A glutamate projects from a β-strand in the middle of the binding site on the CMP/dCMP-type deaminase domain-containing protein of Lysinibacillus mangiferihumi. Its neighbours offer backbone hydrogen bonds, while a helix, nearby loops and the N-terminal tail complete the site.

The target sequence is: MNPRVDQHIIDKVAEARGQLSNKYKEKGNFAYAEVNISGIDKKDFYAHSGIHDASKKIPGAEEFSFKTDNPIFQATEAPNKAGQSFLRDVDTEYKILNDLADKIGTNYEVKGSIRLFTEKDTCDSCNLIIKQFDEKYPNITIEVIHNNDNSILPK

The starting design, a 66-residue minibinder, is: QRRRISVFYAVLDEDGNIRLRLAPLEAAEEDYRRYRGRVYEFSERDFRRETFRELLEEAREFFRRQ

The two are predicted to dock like this:
């Protein structure tokens, strides 16, 4: 991570983690996307690897991106670091990009940029979701930033 | 309708971090100028077939030789 360029991302993640209970505050993987897309008012997207269900109303996670029953993008099975394959419909990148695609809808020509930060290196399934997003919205630039498997300390 | 050309590439920033980007051609051309010699372009086939971790390792190997 480059603090001169990415300090605001560090700050956003630290603040967001800090609002969560101890179950989540220093656990799992956290992703944040800085979004600048024409016609989309929401600029900050968040997802936590352990928070999937909006109906649970986890304090501090009210604005996060959650698993959806009606995804825009196809999830596939991919191994975790232990080699166990799961359907990757709950990864932080998957949740954020489906949430964003739902907001963009059919505006396939929209221009903009996404800076997608994740604390851990992306897994095999994350390439699939990013490729699908790029194919659907080819005029949006995507930058992927990772923190070499290190969590950002909460504030 | 009309398909834009997206470029898949890695940049090595001045602090040694590798950043992966998917961008339309015109945006990629600005990065090529800005980051001269610290850009590694992936083929579309490799991007479709390789994992993100494999792409990062490929870029690291390329930049190490620089």
């Amino acid at each position: 991570m480059n603090p001169r360029v990415d300090q605001h991302i560090i700050d956003k993640v630290a603040e967001a983690r800090g609002q969560l209970s101890n179950k989540y505050k220093e656990k799992g993987n956290f992703a944040y996307a800085e979004v600048n897309i024409s016609g989309i008012d929401k600029k900050d997207f968040y997802a936590h690897s352990g928070i999937h269900d909006a109906s649970k109303k986890i304090p501090g996670a009210e604005e996060f991106s959650f698993k959806t029953d009606n995804p825009i993008f196809q999830a596939t099975e991919a191994p975790n670091k232990a080699g166990q394959s799961f359907l990757r419909d709950v990864d932080t990148e998957y949740k954020i990009l489906n949430d964003l695609a739902d907001k963009i809808g059919t505006n396939y020509e929209v221009k903009g940029s996404i800076r997608l930060f994740t604390e851990k290196d992306t897994c095999d399934s994350c390439n699939l979701i990013i490729k699908q997003f790029d194919e659907k919205y080819p005029n949006i630039t995507i930058e992927v930033i990772h923190n070499n498997d290190n969590s950002i300390l909460p504030k | 309708q009309r398909r834009r050309i997206s470029v898949f590439y890695a940049v090595l920033d001045e602090d040694g971090n590798i950043r992966l980007r998917l961008a339309p051609l015109e945006a990629a051309e600005e990065d090529y100028r800005r980051y001269r010699g610290r850009v590694y372009e992936f083929s579309e086939r490799d991007f479709r077939r390789e994992t993100f971790r494999e792409l990062l390792e490929e870029a690291r190997e390329f930049f190490r030789r620089q």

All structures and binding effects described here are inferred by computation, and none has been measured.

The binder's second strand pairs with the target strand, joining the backbones of binder L20 and L22 to target V144 and I142. Binder R19 and R21 form salt bridges with the central glutamate, E143, while binder F47 and F52 lie against the target helix. Each candidate is made from the parent sequence, the best design so far, and is judged against it. Swaps carry forward only when predicted binding improves.

## Candidate 1: I18R + L20I

Both swaps fall in the binder's second strand, where I18 has no stable target contact and L20 shares a backbone hydrogen bond with target V144. Predicted binding is greatly reduced. No reliable binding pose emerges. The new charge or the β-branched isoleucine may disturb the strand, but their effects cannot be separated.

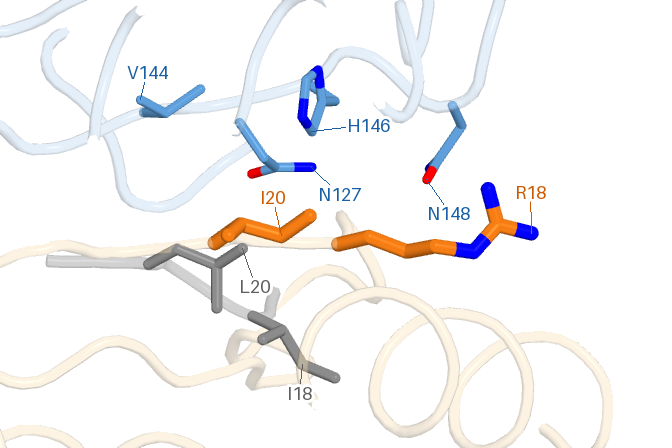
Binder swaps I18R + L20I are shown with old side chains in gray, new ones in orange, and target N127, V144, H146 and N148 in blue. Dashes in these pictures mark polar contacts in a single prediction; some don't hold up in repeat predictions, and the text doesn't count them.

## Candidate 2: L20M

Binder L20, the backbone partner of target V144, now changes alone to methionine. The result is a large predicted loss, and the binder cannot be placed with confidence. Since methionine offers the same backbone groups, leucine's shape probably matters for holding the strand in position.

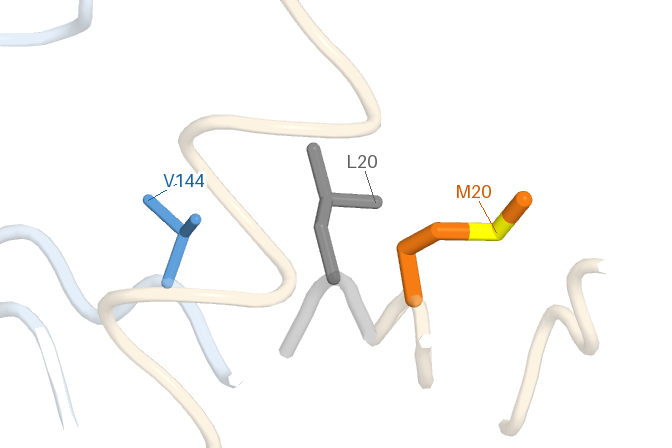
L20M is overlaid on the parent's pose beside target V144.

## Candidate 3: N17Y

Tyrosine replaces binder N17, a second-strand residue that only grazes target M1 and N2. This swap is predicted to strengthen binding greatly, and the candidate becomes the parent sequence.

Y17 lies against target M1, N2 and P3. Nearby, binder D13 gains a hydrogen bond to target N2 and binder D15 meets target R4, although the binder's own R4 loses its packing against target N139. The broad ring plausibly gives the target's tail a surface to settle on.

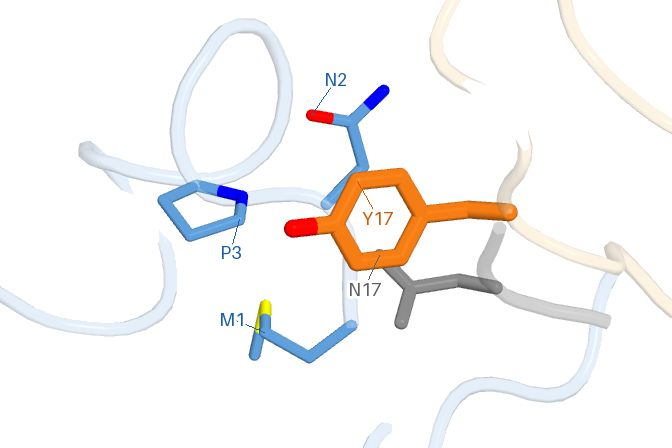
N17Y is shown with target M1, N2 and P3.

## Candidate 4: Y17H

Binder Y17, resting against target M1, N2 and P3, becomes histidine. Predicted binding is essentially unchanged, so tyrosine stays. H17 touches target N2 and hydrogen-bonds to the backbone of M1, a polar contact that may compensate for the smaller ring.

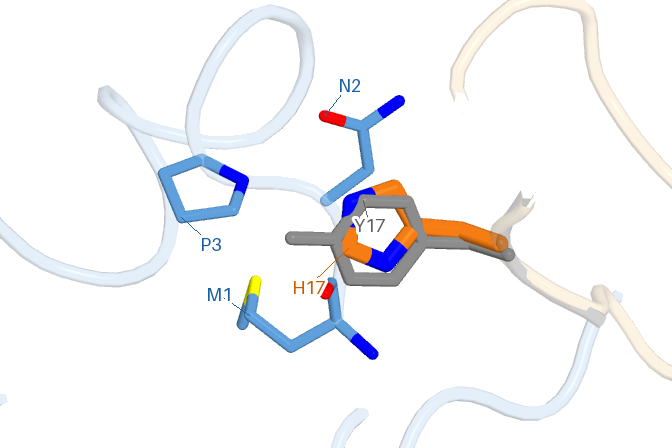
Y17H appears beside target M1, N2 and P3.

## Candidate 5: D15W + R21D

Binder D15, in a loop, hydrogen-bonds to target N2 and forms a salt bridge with target R4, while binder R21 pairs with target E143. Swapping both brings a large predicted loss and leaves no dependable pose. Tryptophan removes one charge pair and aspartate puts a negative charge near E143, so either could be responsible.

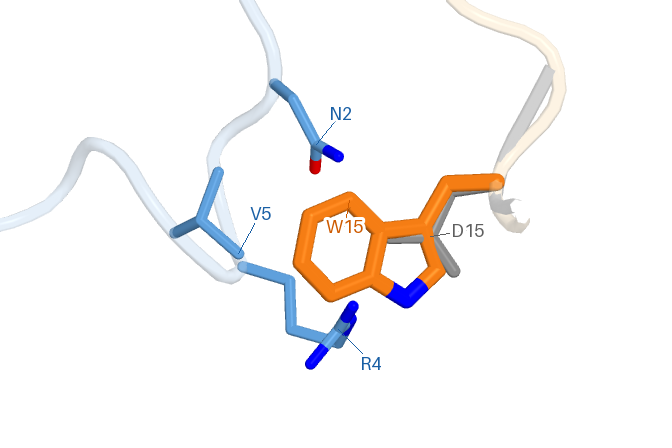
D15W is overlaid on the parent's pose near target N2, R4 and V5.

## Candidate 6: L22P

Proline replaces binder L22, which touches target D134 and shares a backbone hydrogen bond with target I142. Predicted binding is sharply reduced, with no convincing pose. Proline lacks an amide hydrogen and restricts the backbone, so it probably breaks the strand pairing.

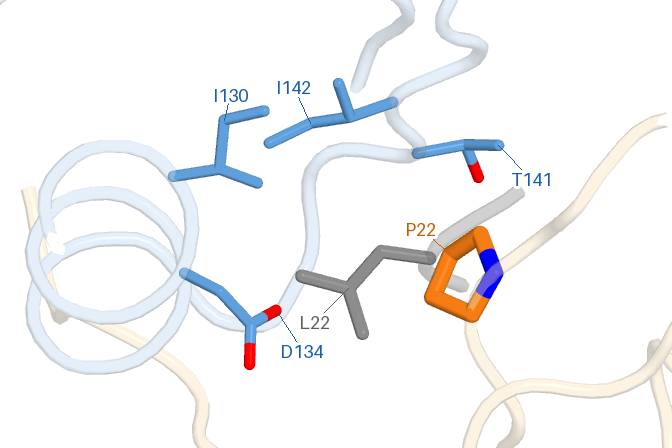
L22P is overlaid on the parent's pose with target I130, D134, T141 and I142.

## Candidate 7: A23S

Binder A23, on the pairing strand against target T141, becomes serine. Predicted binding stays about the same, and alanine is retained. Serine still touches T141, suggesting that either small side chain fits. Binder R48 also ceases to lie near the like charge of target K131, without evident benefit.

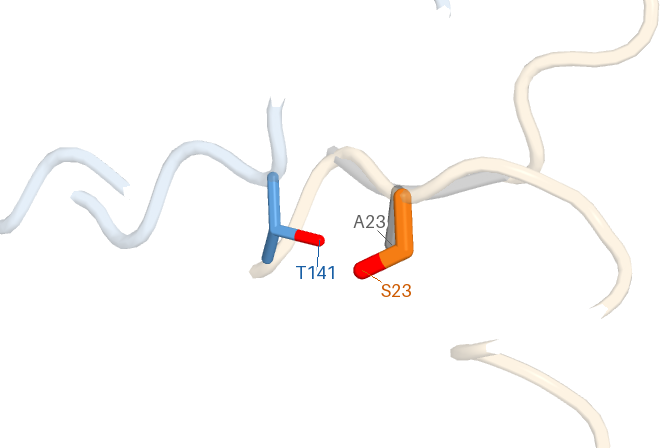
A23S is shown next to target T141.

## Candidate 8: D15T + R53Q

Binder D15 engages target N2 and R4, while binder R53, in the third helix, forms salt bridges with target D121 and D149. Together the swaps are predicted to weaken binding.

T15 keeps the hydrogen bond to N2 and Q53 still touches D121, but their salt bridges vanish, as does one between binder E14 and target R4. Binder Y17 trades contact with target P3 for a hydrogen bond to the M1 backbone. Lost charge pairing is a likely cause, though neither swap is isolated.

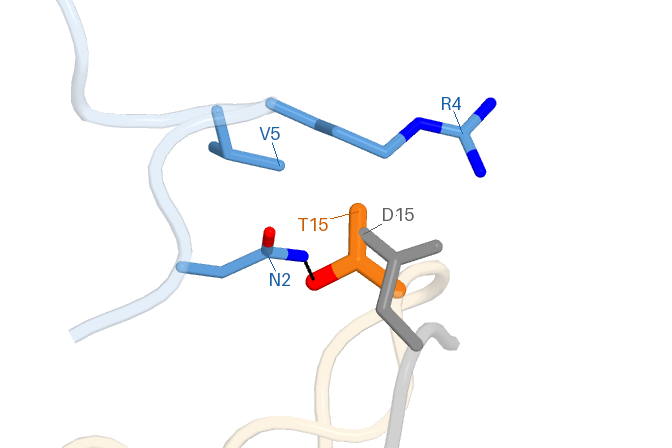
D15T is shown with target N2, R4 and V5.

## Candidate 9: R19Q

Binder R19 bridges target D6 and E143 while lying near the positive target R115. With glutamine in its place, predicted binding is reduced. Q19 only brushes target N2, E143 and I145, so the salt bridges apparently outweigh any repulsion from R115.

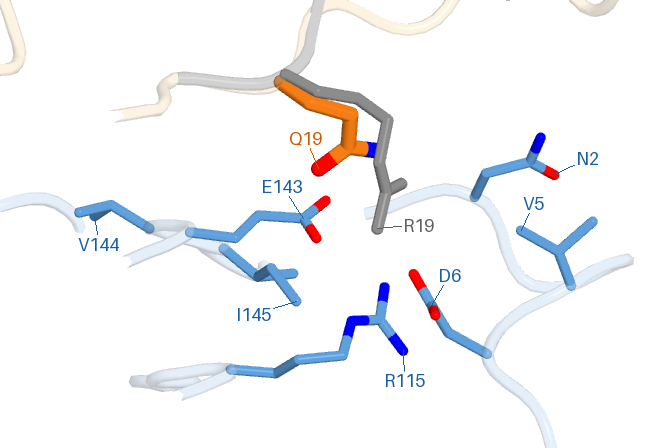
R19Q appears among target residues including D6, R115, E143 and I145.

## Candidate 10: I5R

Arginine replaces binder I5, a loop residue resting on target P138. Predicted binding is improved, and I5R joins the parent sequence. R5 makes no lasting contact with the target, so the contacts do not explain the gain.

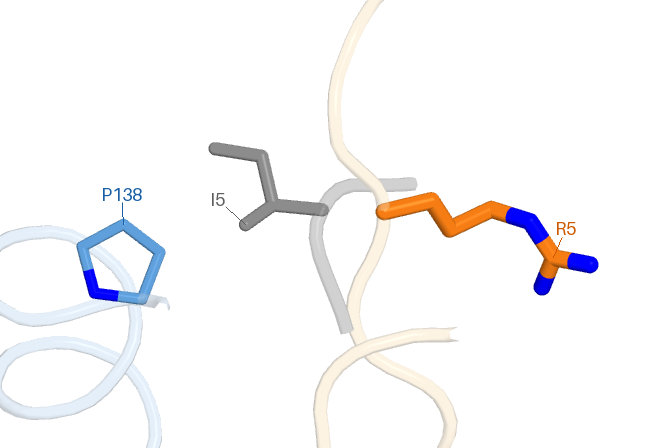
I5R is shown near target P138.

## Candidate 11: P24G + L55A

In the parent sequence, binder P24 touches target N139 from the end of the pairing strand, and binder L55, in the third helix, grazes target N127. The pair yields a predicted gain, and both swaps carry forward.

The G24 backbone hydrogen-bonds to target D134 and to the backbone of P138, whereas A55 has no stable target contact. Binder R21 gains contact with target T141, while binder F52 and R53 lose touch with target C126 and T122, respectively. Glycine's flexibility and amide hydrogen may extend the strand pairing, but L55A could also contribute.

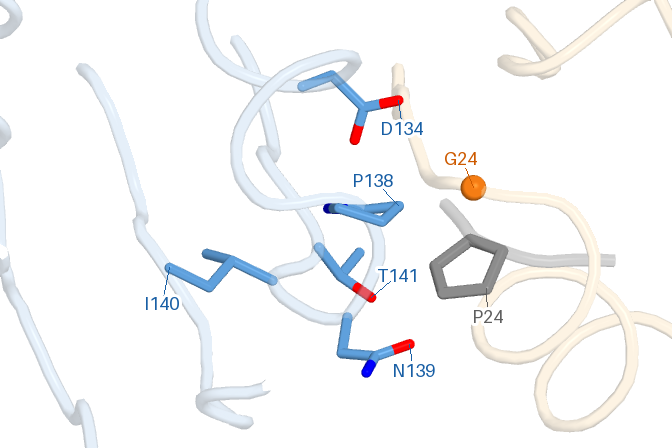
P24G is shown with target D134, P138, N139, I140 and T141.

## Candidate 12: S6A

Binder S6, on the first strand, hydrogen-bonds to target D134. Removing its hydroxyl is predicted to weaken binding. Alanine touches D134 without that bond, binder R21 loses contact with target T141, and binder G24 loses its bond to target P138. The hydroxyl may help align this end of the interface.

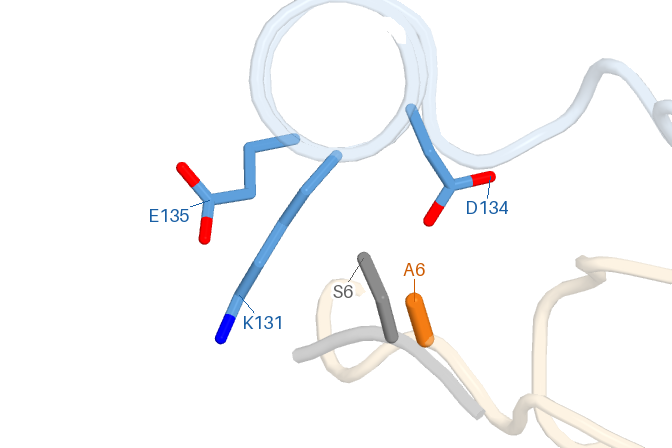
S6A appears beside target K131, D134 and E135.

## Candidate 13: E41S + T51S

Binder E41, on the third strand, has no persistent target contact, whereas binder T51, in a loop, both touches and hydrogen-bonds to target D121. Changing both to serine gives a predicted loss.

S51 keeps the hydrogen bond but not the packing. Binder R4 gains contact with target P138, while the links from binder R21 to target T141 and binder G24 to target P138 disappear. Threonine's methyl group may matter, although E41S could act through the binder's fold.

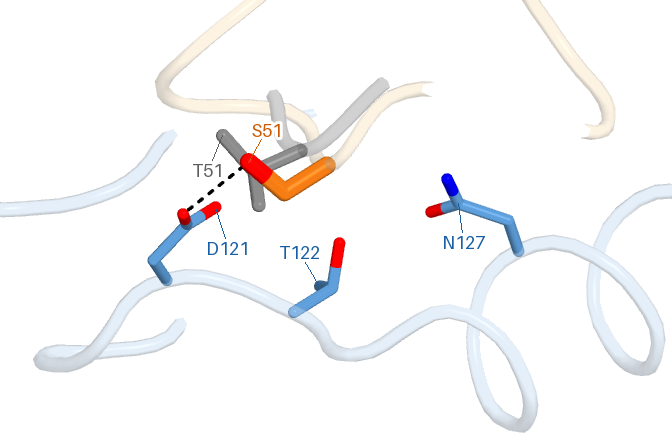
T51S is shown with target D121, T122 and N127.

## Candidate 14: F47W

Binder F47, in the second helix, lies against target N127 and K131, and its backbone hydrogen-bonds to N127. Tryptophan here reduces predicted binding.

W47 contacts target I130 and K131, and its backbone bond moves to K131. Binder L56 gains contact with target H146, but binder R21 and G24 again lose their links to target T141 and P138. The larger ring may shift the binder at the expense of strand pairing.

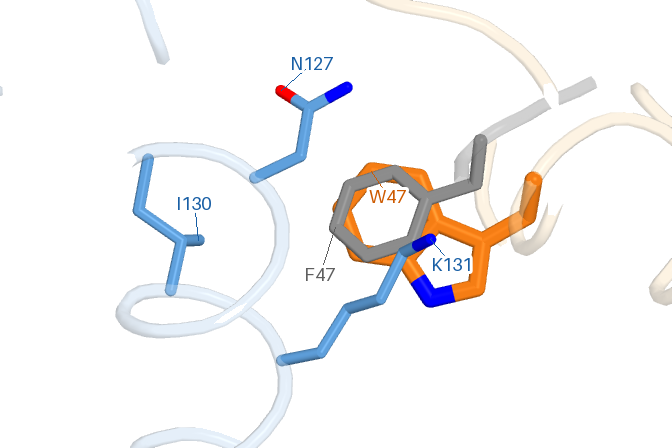
F47W appears with target N127, I130 and K131.

## Candidate 15: D15Y + F47H

These swaps alter binder D15, the partner of target N2 and R4, and binder F47, the partner of target N127 and K131. The predicted loss is large.

Y15 rests on target R4 and V5 without the former hydrogen bond or salt bridge, and H47 retains only target K131. Binder Y17 also loses target M1 and P3. Two separate patches seem to suffer, in unknown proportion.

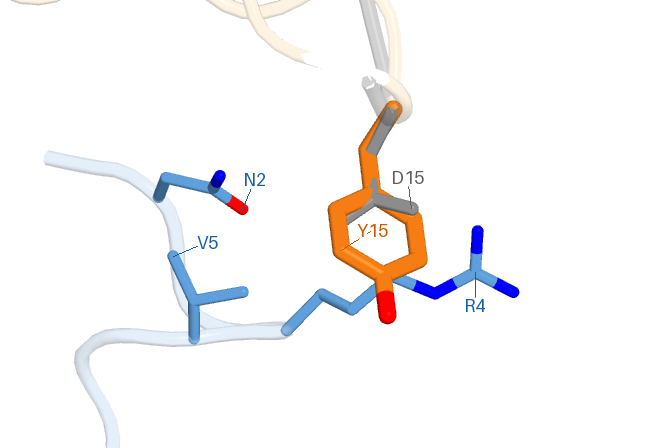
D15Y is shown beside target N2, R4 and V5.

## Candidate 16: D13S

Serine replaces binder D13, a first-strand residue hydrogen-bonded to target N2. Predicted binding is greatly reduced, and no trustworthy pose remains. Aspartate may both hold the target's tail and shape the adjoining binder turn, though the hydrogen bond alone hardly explains so large an effect.

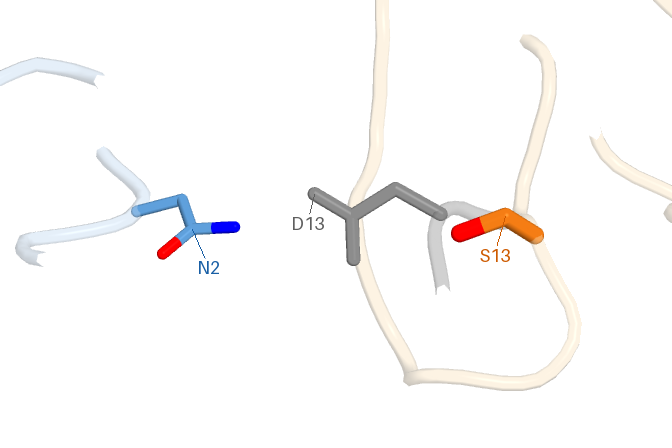
D13S is overlaid on the parent's pose next to target N2.

## Candidate 17: D15V

Binder D15, with its hydrogen bond to target N2 and salt bridge to target R4, changes alone to valine. The swap is predicted to weaken binding.

V15 merely skims target V5. Binder Y17 shifts from target P3 to V5, binder D13 loses its bond to target N2, and binder F52 loses contact with target N127. A nonpolar side chain apparently cannot sustain the polar network around the tail.

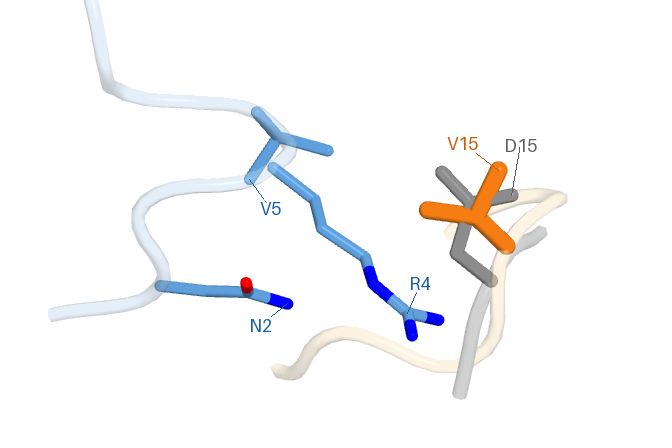
D15V appears with target N2, R4 and V5.

## Candidate 18: E26A

Alanine replaces binder E26, a first-helix residue in slight contact with target N139. Predicted binding is effectively unchanged, and the swap is not kept. A26 has no stable target contact, consistent with a peripheral position. Elsewhere, binder R4 gains contacts with target E135 and P138, while binder F52 loses target N127.

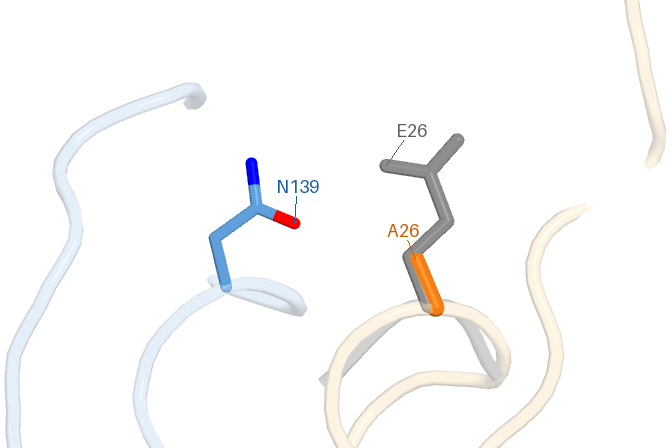
E26A is shown near target N139.

## Candidate 19: D15Q

Glutamine takes the place of binder D15, which bonds to target N2 and R4. A large predicted loss follows, with no reliable pose. Glutamine can form hydrogen bonds but is neutral and longer. Every candidate that replaces D15 removes its charge and fares worse, suggesting that a short, negative side chain suits this loop.

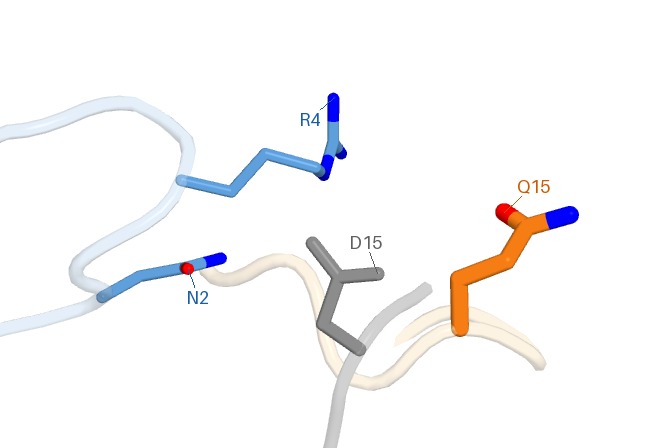
D15Q is overlaid on the parent's pose beside target N2 and R4.

## The resulting design

Candidate 11 is the best overall, carrying I5R + N17Y + P24G + L55A. Its predicted binding is greatly improved over the starting design, and its interface is modelled with confidence.

Its sequence is: QRRRRSVFYAVLDEDGYIRLRLAGLEAAEEDYRRYRGRVYEFSERDFRRETFREALEEAREFFRRQ

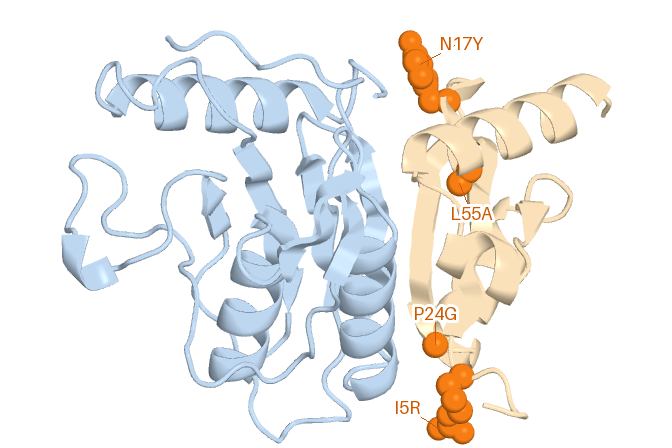
The whole final complex is shown with the target in pale blue, the binder in pale orange, and side chains that differ from the start as orange spheres.

## What this target wants from a binder

The predictions favor a binder strand paired with target I142 and V144, with leucines at binder positions 20 and 22 and a small residue at 23. Binder R19 and R21 complement target E143, although only R19 is tested alone. Glycine at 24 is favored in combination with alanine at 55, and serine at 6 supplies a hydroxyl for target D134. Arginine at 5 helps for reasons the contacts leave open.

At the target's N-terminal tail, the predictions favor a ring at binder position 17, either tyrosine or histidine, supported by aspartates at 13 and 15. Against the target helix they prefer phenylalanine to tryptophan at binder position 47. Binder T51, F52 and R53 cover the region around target D121 and N127, though their individual contributions are not isolated.

The changes to avoid, on these predictions, are proline in the middle of the pairing strand, even conservative replacements of binder L20, extra bulk at binder position 47, and removal of the binder's charges and hydrogen-bonding groups that face target N2, R4, D6, D134 and E143.